# A nanobody against a chemoreceptor zinc-binding domain protein

The target is a chemoreceptor zinc-binding domain-containing protein from Candidatus Symbiobacter mobilis, or possibly one domain of it: MRNCFPIALLSYRFLVMSANDFTHPIDKAQRVQAAIESHFAWFDRIKQTITSGTSEFTPAEVAVTETCDLGHWLQESFRSYCPDPAVMAAIERVHHEFHLRASAALDIALRGDNSTACRAIALGSELSNLSGKLVVLLRSM

The starting binder is a nanobody (VHH): QVQLQESGGGLVQAGGSLRLSCAVSGITVSSALMYWYRQAPGKQRELVAIITKFGRTFYADSAKGRFTISRDNTKNTVYLQMDNLKPEDTAVYYCNAREGEDRYWGQGTQVTVSS

This is the structural model for those sequences.
Amino acid sequence: MRNCFPIALLSYRFLVMSANDFTHPIDKAQRVQAAIESHFAWFDRIKQTITSGTSEFTPAEVAVTETCDLGHWLQESFRSYCPDPAVMAAIERVHHEFHLRASAALDIALRGDNSTACRAIALGSELSNLSGKLVVLLRSM
Amino acid sequence: QVQLQESGGGLVQAGGSLRLSCAVSGITVSSALMYWYRQAPGKQRELVAIITKFGRTFYADSAKGRFTISRDNTKNTVYLQMDNLKPEDTAVYYCNAREGEDRYWGQGTQVTVSS
């Protein structure tokens, strides 16, 4: 009777270890959601810069895609989550263009051209359109 | 708790070289974005170089081909090798770390390039 647990206990420990050792579908969904949220945060950061005239970011660093978590993920392990190379290439292209437009909008806001900066982040702007494309692509993986 | 300490600045003749160091405590340099900035008198602070968590490097146009950012994870230290220095490189050089939403600055080290 007391020996009924050894195999079940080993099976439980193996299942727990396996979940910790490998990429999991929940991990993909969480990373995708985090990437979407972090890119929408740029609209709020640029709005804050319009209001305050300052930012903790420089346009030069914003233009470097590898300084954001999605950009880091794209360089590291993204291919294992997105096996279709055409979808990955589209994500890379849209993500790069997003960062160029966000960098430009931040620069305009830092220069004090608030009406142009507001236009650059408004609905219908290229930045807004790129954010929508990025969401669709990331969710299609 | 997080501290960044720059060193290696000084006076050097044009065409010379310097290696700046940024000793980091309180965070791990391989888990942060590491930056070098510089600020000349009367000018705005400008980005010089980035090393990402993955180790990819990026440089401002003024630094490309002459400056090299690197890190030593065992010493928790970031470096800026500056070669072929010019008088216009004269500035205070700052190390900066970004970890998530947090950003940390060092006190800076003076680099002076004589003509």
């Amino acid at each position: 009777m007391r020996n009924c647990f050894p195999i079940a206990l080993l099976s439980y420990r193996f299942l727990v270890m396996s979940a910790n050792d490998f990429t999991h579908p929940i991990d993909k969904a969480q990373r995708v959601q985090a990437a979407i949220e972090s890119h929408f945060a740029w609209f709020d950061r640029i709005k804050q810069t319009i209001t305050s005239g300052t930012s903790e970011f420089t346009p030069a660093e914003v233009a470097v895609t590898e300084t954001c978590d999605l950009g880091h993920w794209l360089q590291e392990s993204f291919r294992s989550y997105c096996p279709d190379p055409a979808v990955m290439a589209a994500i890379e292209r849209v993500h790069h263009e997003f960062h160029l437009r966000a960098s430009a909008a931040l620069d305009i806001a830092l220069r004090g051209d608030n009406s142009t900066a507001c236009r650059a982040i408004a609905l219908g702007s290229e930045l807004s359109n790129l954010s929508g494309k990025l969401v669709v692509l990331l969710r299609s993986m | 708790q997080v501290q960044l300490q720059e060193s290696g600045g000084g006076l050097v003749q044009a065409g010379g070289s310097l290696r700046l160091s940024c000793a980091v405590s309180g965070i791990t340099v391989s888990s942060a974005l590491m930056y070098w900035y510089r600020q000349a008198p009367g000018k705005q602070r400008e980005l010089v170089a980035i090393i990402t968590k993955f180790g990819r490097t990026f440089y401002a146009d003024s630094a490309k081909g002459r400056f090299t950012i690197s890190r030593d994870n065992t010493k928790n230290t970031v470096y800026l090798q500056m070669d072929n220095l010019k008088p216009e490189d004269t500035a205070v050089y700052y190390c900066n770390a970004r970890e998530g939403e947090d950003r940390y600055w060092g006190q800076g080290t003076q680099v002076t390039v004589s003509s």

Residues are numbered sequentially along each chain, not by an antibody scheme. Every structure and outcome here reflects how a prediction model sees the interface, and none is a laboratory measurement.

The site spans helix and loop from target E56 to E76. Its acidic residues include E61, E66 and D69, while A60, V64, T67 and H72 offer surfaces for packing.

In the starting design, binder Y35, Y37, L47, I50, R98 and R103 gather around target E61, and binder L33 rests on target T67. In CDR2, R56 and F58 meet target E66, while F54 lies against target H72, Q75 and E76. Each mutant is made from, and compared with, the best design so far, called the baseline.

## Around target E61 and V64

Y35D, in the binder's CDR1, is predicted to weaken binding greatly. The tyrosine lies against target E61, and with aspartate the model finds no reliable placement for the nanobody. The swap removes a broad ring and puts a negative charge beside a glutamate, so lost packing and repulsion are both plausible causes.

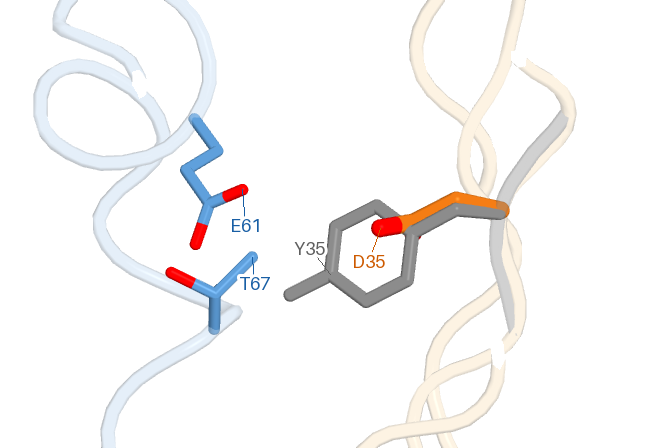
Binder Y35D is laid onto the baseline pose near target E61 and T67, with the old side chain gray, the new one orange and target residues blue. Dashes in these pictures mark polar contacts in a single prediction; some don't hold up in repeat predictions, and the text doesn't count them.

With Y35R/F54A, computed binding goes down sharply. The binder gives up the ring against target E61 and the ring against target H72, Q75 and E76, and no dependable complex emerges. Arginine could in principle pair with the glutamate, but its effect cannot be separated from that of the alanine.

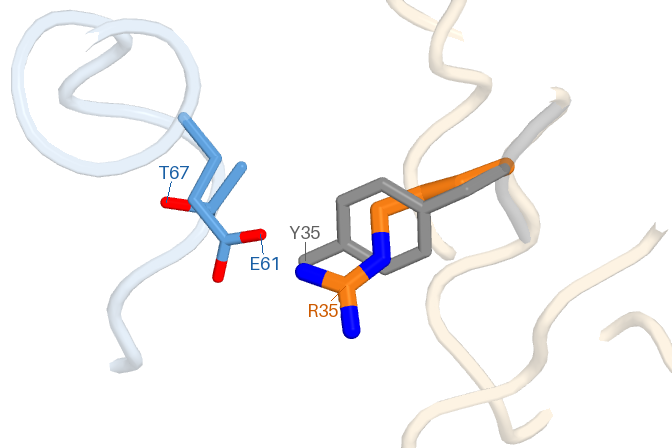
Binder Y35R is overlaid on the baseline pose beside target E61 and T67.

The CDR2 mutant F58W is predicted to bind far more weakly. Phenylalanine covers target V64 and E66, whereas tryptophan leaves the binding geometry uncertain. Both are aromatic, which suggests that the trouble is the size or shape of the fused rings.

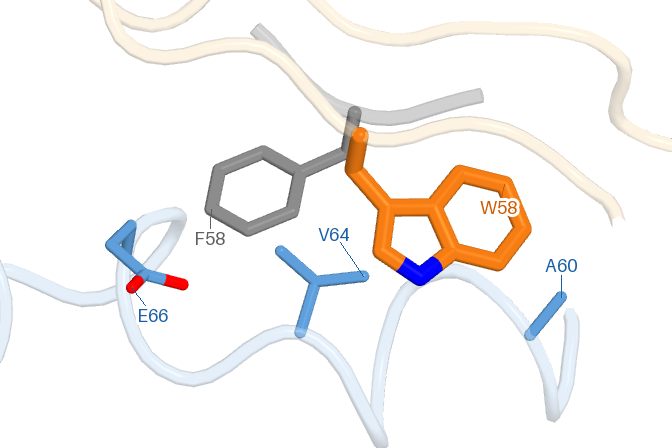
Binder F58W is shown with target A60, V64 and E66.

Y35T brings a large fall in computed binding. The tyrosine ring that meets target E61 is gone, and the nanobody has no convincing pose. Because threonine is neutral, repulsion cannot explain every loss at this position. A likelier common cause is that short side chains lack the ring's reach and surface.

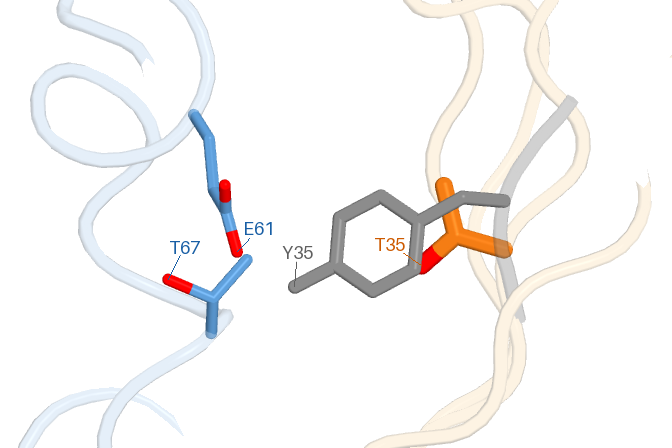
Binder Y35T appears beside target E61 and T67.

In CDR2, I50Y is predicted to weaken binding severely. Isoleucine nestles against target E61, V64 and T67, and the tyrosine mutant cannot be placed with confidence. A long, rigid ring probably crowds a space that suits a compact aliphatic group.

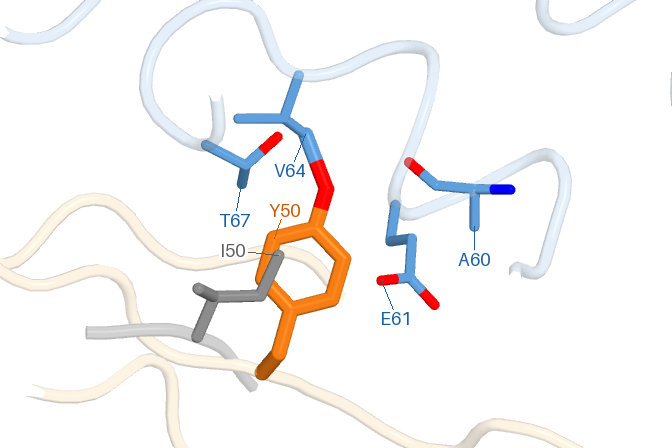
Binder I50Y is drawn among target A60, E61, V64 and T67.

## The CDR3 edge

E101N leaves computed binding about where it was. Binder E101 only grazes target E56, and the asparagine just brushes target R45, as befits a peripheral position. Hydrogen bonds appear from binder Y35 to target E61 and from binder R56 to target Q75, but bring no clear benefit. The starting design remains the baseline.

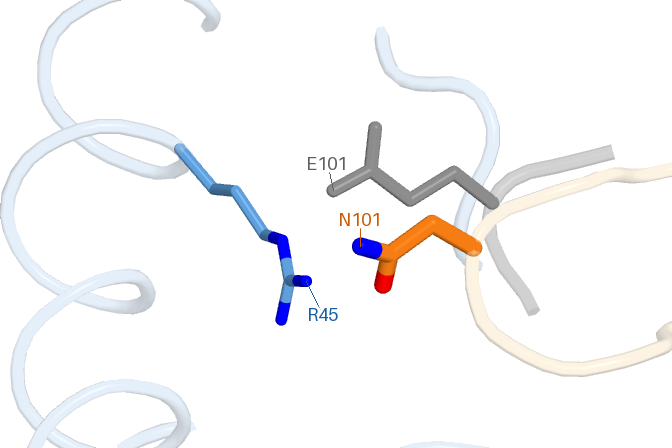
Binder E101N is shown near target R45.

## CDR2 and the surface from target E61 to E76

F54I is predicted to strengthen binding and enters the baseline. Isoleucine keeps the packing against target Q75 and E76 but gives up the phenylalanine's contact with H72. Nearby, binder R56 now lies against target Q75 and hydrogen-bonds to it. The smaller hydrophobic side chain may let the loop settle more comfortably, since that hydrogen bond also appears with E101N without a gain.

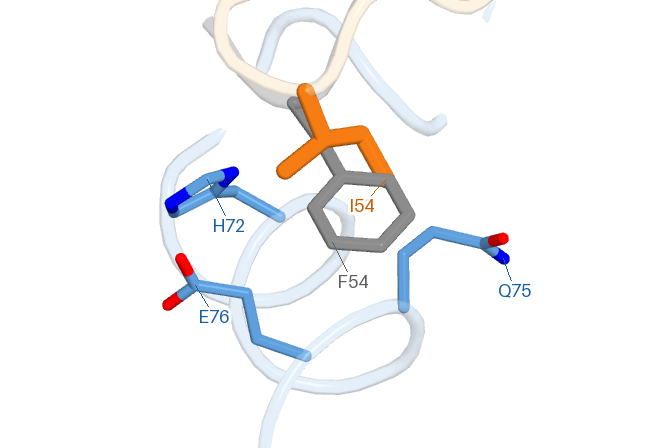
Binder F54I faces target H72, Q75 and E76.

The mutant Y35R/R56L is predicted to bind much more weakly. In the baseline, binder Y35 both touches and hydrogen-bonds to target E61, while binder R56 forms a salt bridge with target E66 and a hydrogen bond with Q75. Leucine's side chain can make neither polar link, and the mutant's pose is unresolved. Y35R is again suspect, although either swap could be responsible.

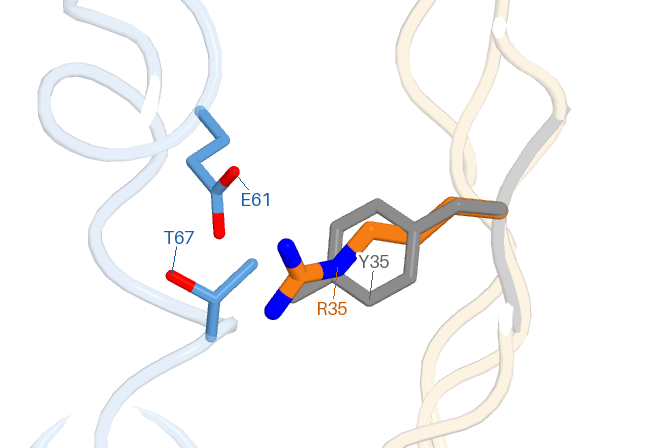
Binder Y35R is superimposed on the baseline pose with target E61 and T67.

With R56H, computed binding goes up, and the swap joins F54I in the baseline. Arginine's salt bridge to target E66 and its contacts with Q75 give way to a histidine that rests on E66 and hydrogen-bonds to it. Binder L47 and I50 also lose their packing against target E61. A compact polar ring may fit here better than a long, flexible cation, even opposite an acid.

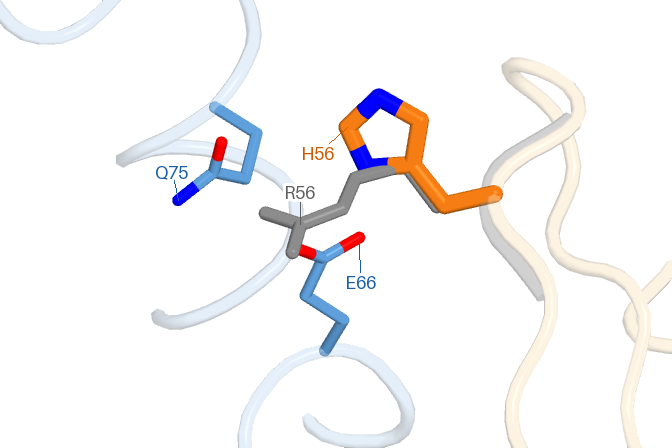
Binder R56H is shown with target E66 and Q75.

T52P/H56S sends computed binding steeply down. Binder T52 only skims target E66, whereas binder H56 hydrogen-bonds to it, and the mutant yields no trustworthy complex. Proline may distort the CDR2 backbone and serine may be too short to replace histidine, but the pair does not distinguish these explanations.

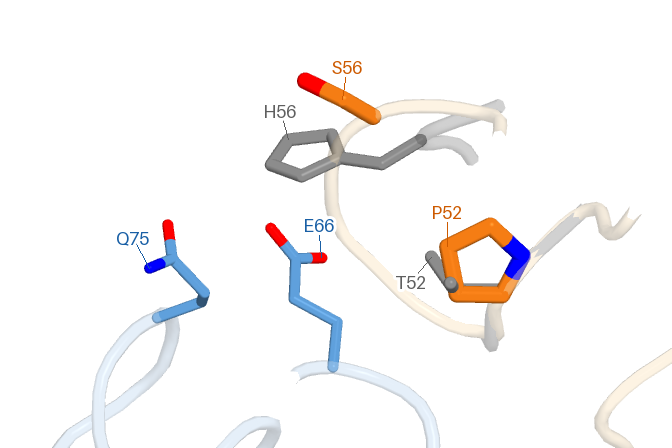
Binder T52P/H56S is laid onto the baseline pose near target E66 and Q75.

F58W, now in a binder carrying I54 and H56, is again predicted to weaken binding greatly. Phenylalanine still covers target V64 and E66 in the baseline, and tryptophan again leaves the docking uncertain. The repeat suggests a local limit on ring size that the neighbouring swaps do not relieve.

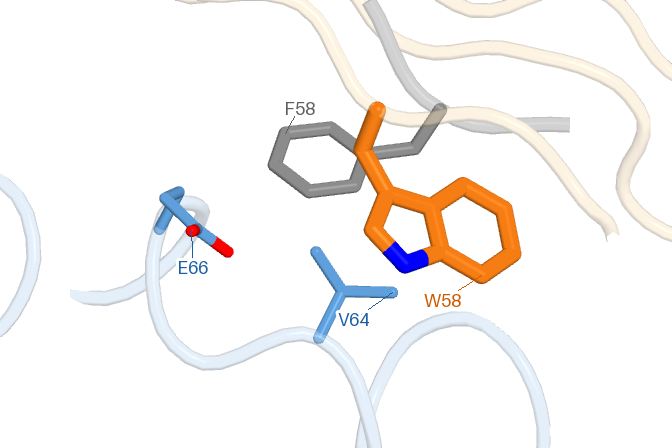
Binder F58W appears against target V64 and E66.

The mutant T52K is predicted to bind far more weakly. Threonine's marginal contact with target E66 does not explain so large a loss, and the lysine mutant offers no reliable pose to inspect. The threonine may support the loop's shape, a role that proline could also disrupt. A nearby acid is evidently no guarantee that a positive charge will help.

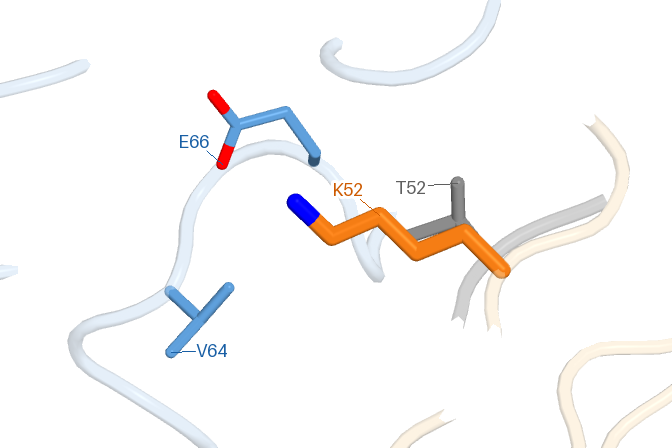
Binder T52K is drawn with target V64 and E66.

## From target T67 to E76

L33M, in CDR1, is predicted to weaken binding. Methionine rests on target T67 just as leucine does, and binder L47 regains contact with target E61, so the contacts do not account for the decline. Leucine's branched, less flexible shape may simply fit better.

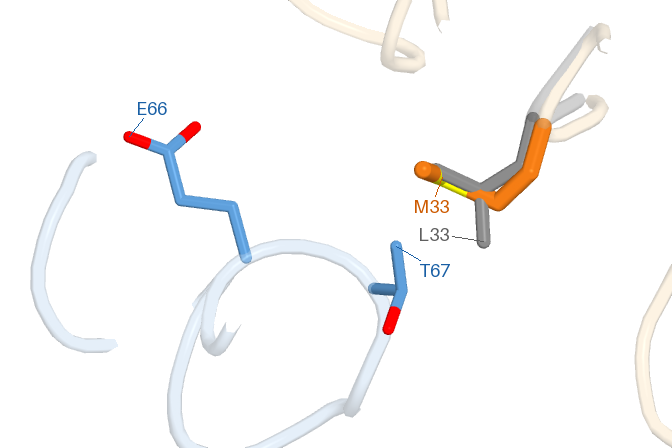
Binder L33M sits beside target E66 and T67.

For L33T/I54S, computed binding goes down by a wide margin. Binder T33 still touches target T67, while the serine trades packing on target Q75 for a hydrogen bond to E76. Binder K53 gains a salt bridge to target D69, and binder R103 meets target F57.

The damage seems to lie elsewhere. Binder Y35 loses its hydrogen bond to target E61, and binder R98 loses both its salt bridge to E61 and its hydrogen bond to the target T67 backbone, ending up near the like charge of target R45. Either swap, or both, may shift the interface enough that the new contacts cannot compensate.

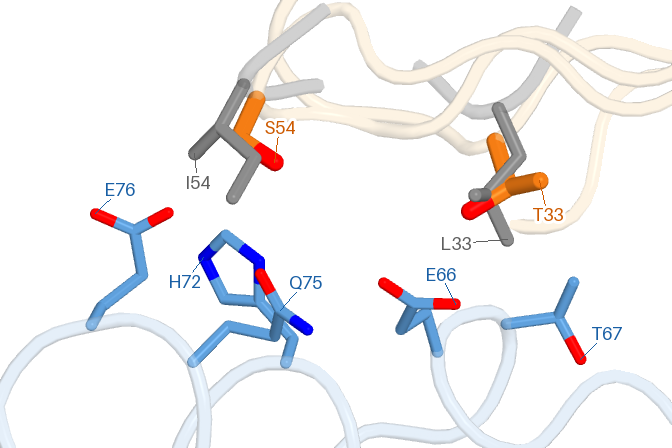
Binder L33T/I54S is shown with target E66, T67, H72, Q75 and E76.

The CDR2 mutant K53R/I54L is predicted to bind more tightly and becomes the baseline, retaining H56. Arginine keeps the lysine's packing against target H72 and adds a salt bridge to D69. Leucine spreads across target H72, Q75 and E76, where isoleucine in the preceding baseline meets only Q75. Binder L47 also returns to target E61. Charge pairing and broader packing may both contribute, but neither swap is tested alone.

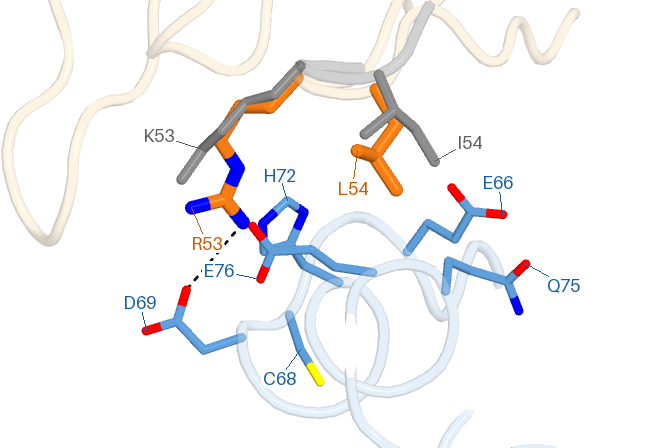
Binder K53R/I54L is drawn with target residues including D69, H72, Q75 and E76.

## The partners of target E61 and E66

In CDR3, R103S is predicted to weaken binding drastically. The arginine forms a salt bridge with target E61, and with serine the model cannot settle on a complex. Binder R98 is still available to pair with that glutamate, so the loss suggests that the arginines are not redundant.

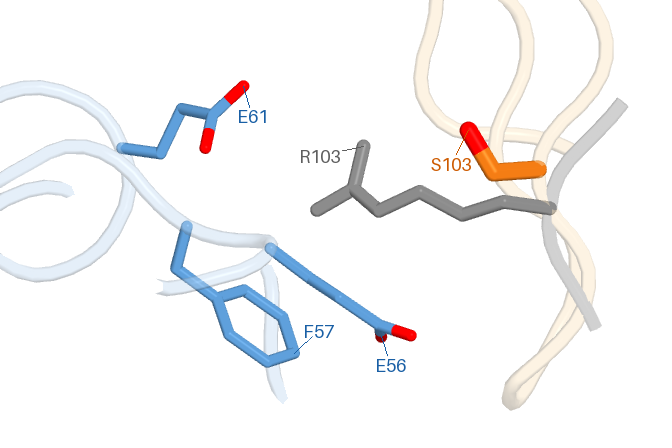
Binder R103S appears with target E56, F57 and E61.

With F58H, computed binding is essentially unchanged, and the baseline keeps phenylalanine. Histidine preserves the packing on target V64 and replaces packing on E66 with a hydrogen bond, while binder T52 comes to rest against E66. Set beside the tryptophan mutants, this suggests that ring size matters more here than polarity.

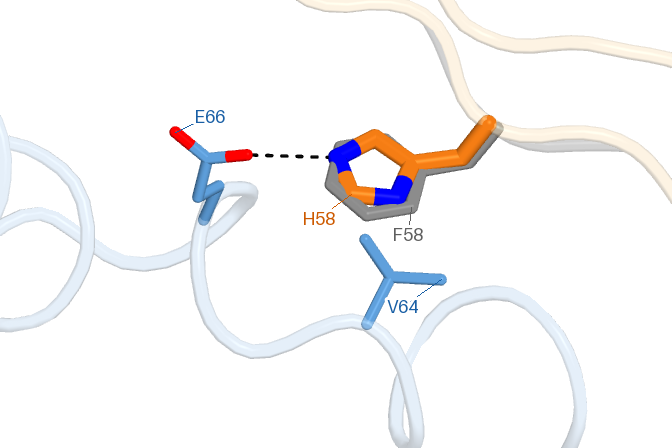
Binder F58H is shown beside target V64 and E66.

## What the target asks of a binder

The best design carries K53R/F54L/R56H relative to the start. It is predicted to bind far more tightly, with a confidently modelled interface.

Its sequence is: QVQLQESGGGLVQAGGSLRLSCAVSGITVSSALMYWYRQAPGKQRELVAIITRLGHTFYADSAKGRFTISRDNTKNTVYLQMDNLKPEDTAVYYCNAREGEDRYWGQGTQVTVSS

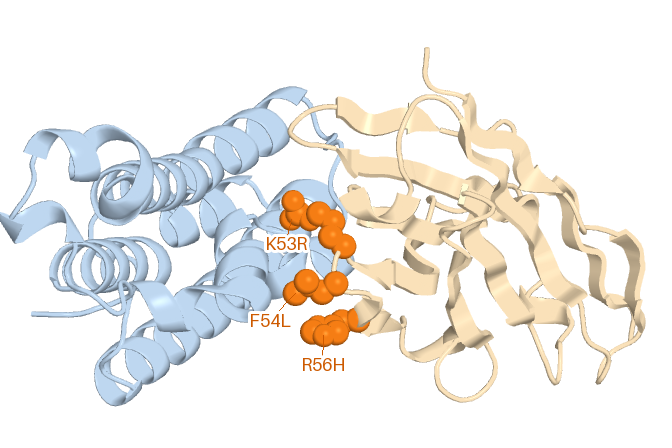
The whole complex shows the target in pale blue and the binder in pale orange, with the side chains from K53R/F54L/R56H as orange spheres.

The predictions favor a binder that surrounds target E61 with hydrogen bonds from Y35 and Y37 and salt bridges from R98 and R103. Binder L33, L47 and I50 supply aliphatic packing alongside. Single swaps support keeping L33, Y35, I50 and R103, while the case for Y37, L47 and R98 rests on modelled contacts alone.

In CDR2, they favor threonine at 52, arginine at 53 reaching target D69 together with leucine at 54, and histidine at 56 against target E66. Binder position 58 suits a single ring, either phenylalanine or histidine, over target V64.

They disfavor short side chains at binder positions 35 and 103, bulkier aromatics at 50 and 58, methionine at 33 and lysine at 52. Although the site is acidic, positive charge appears to help predicted binding only where the side chain also fits.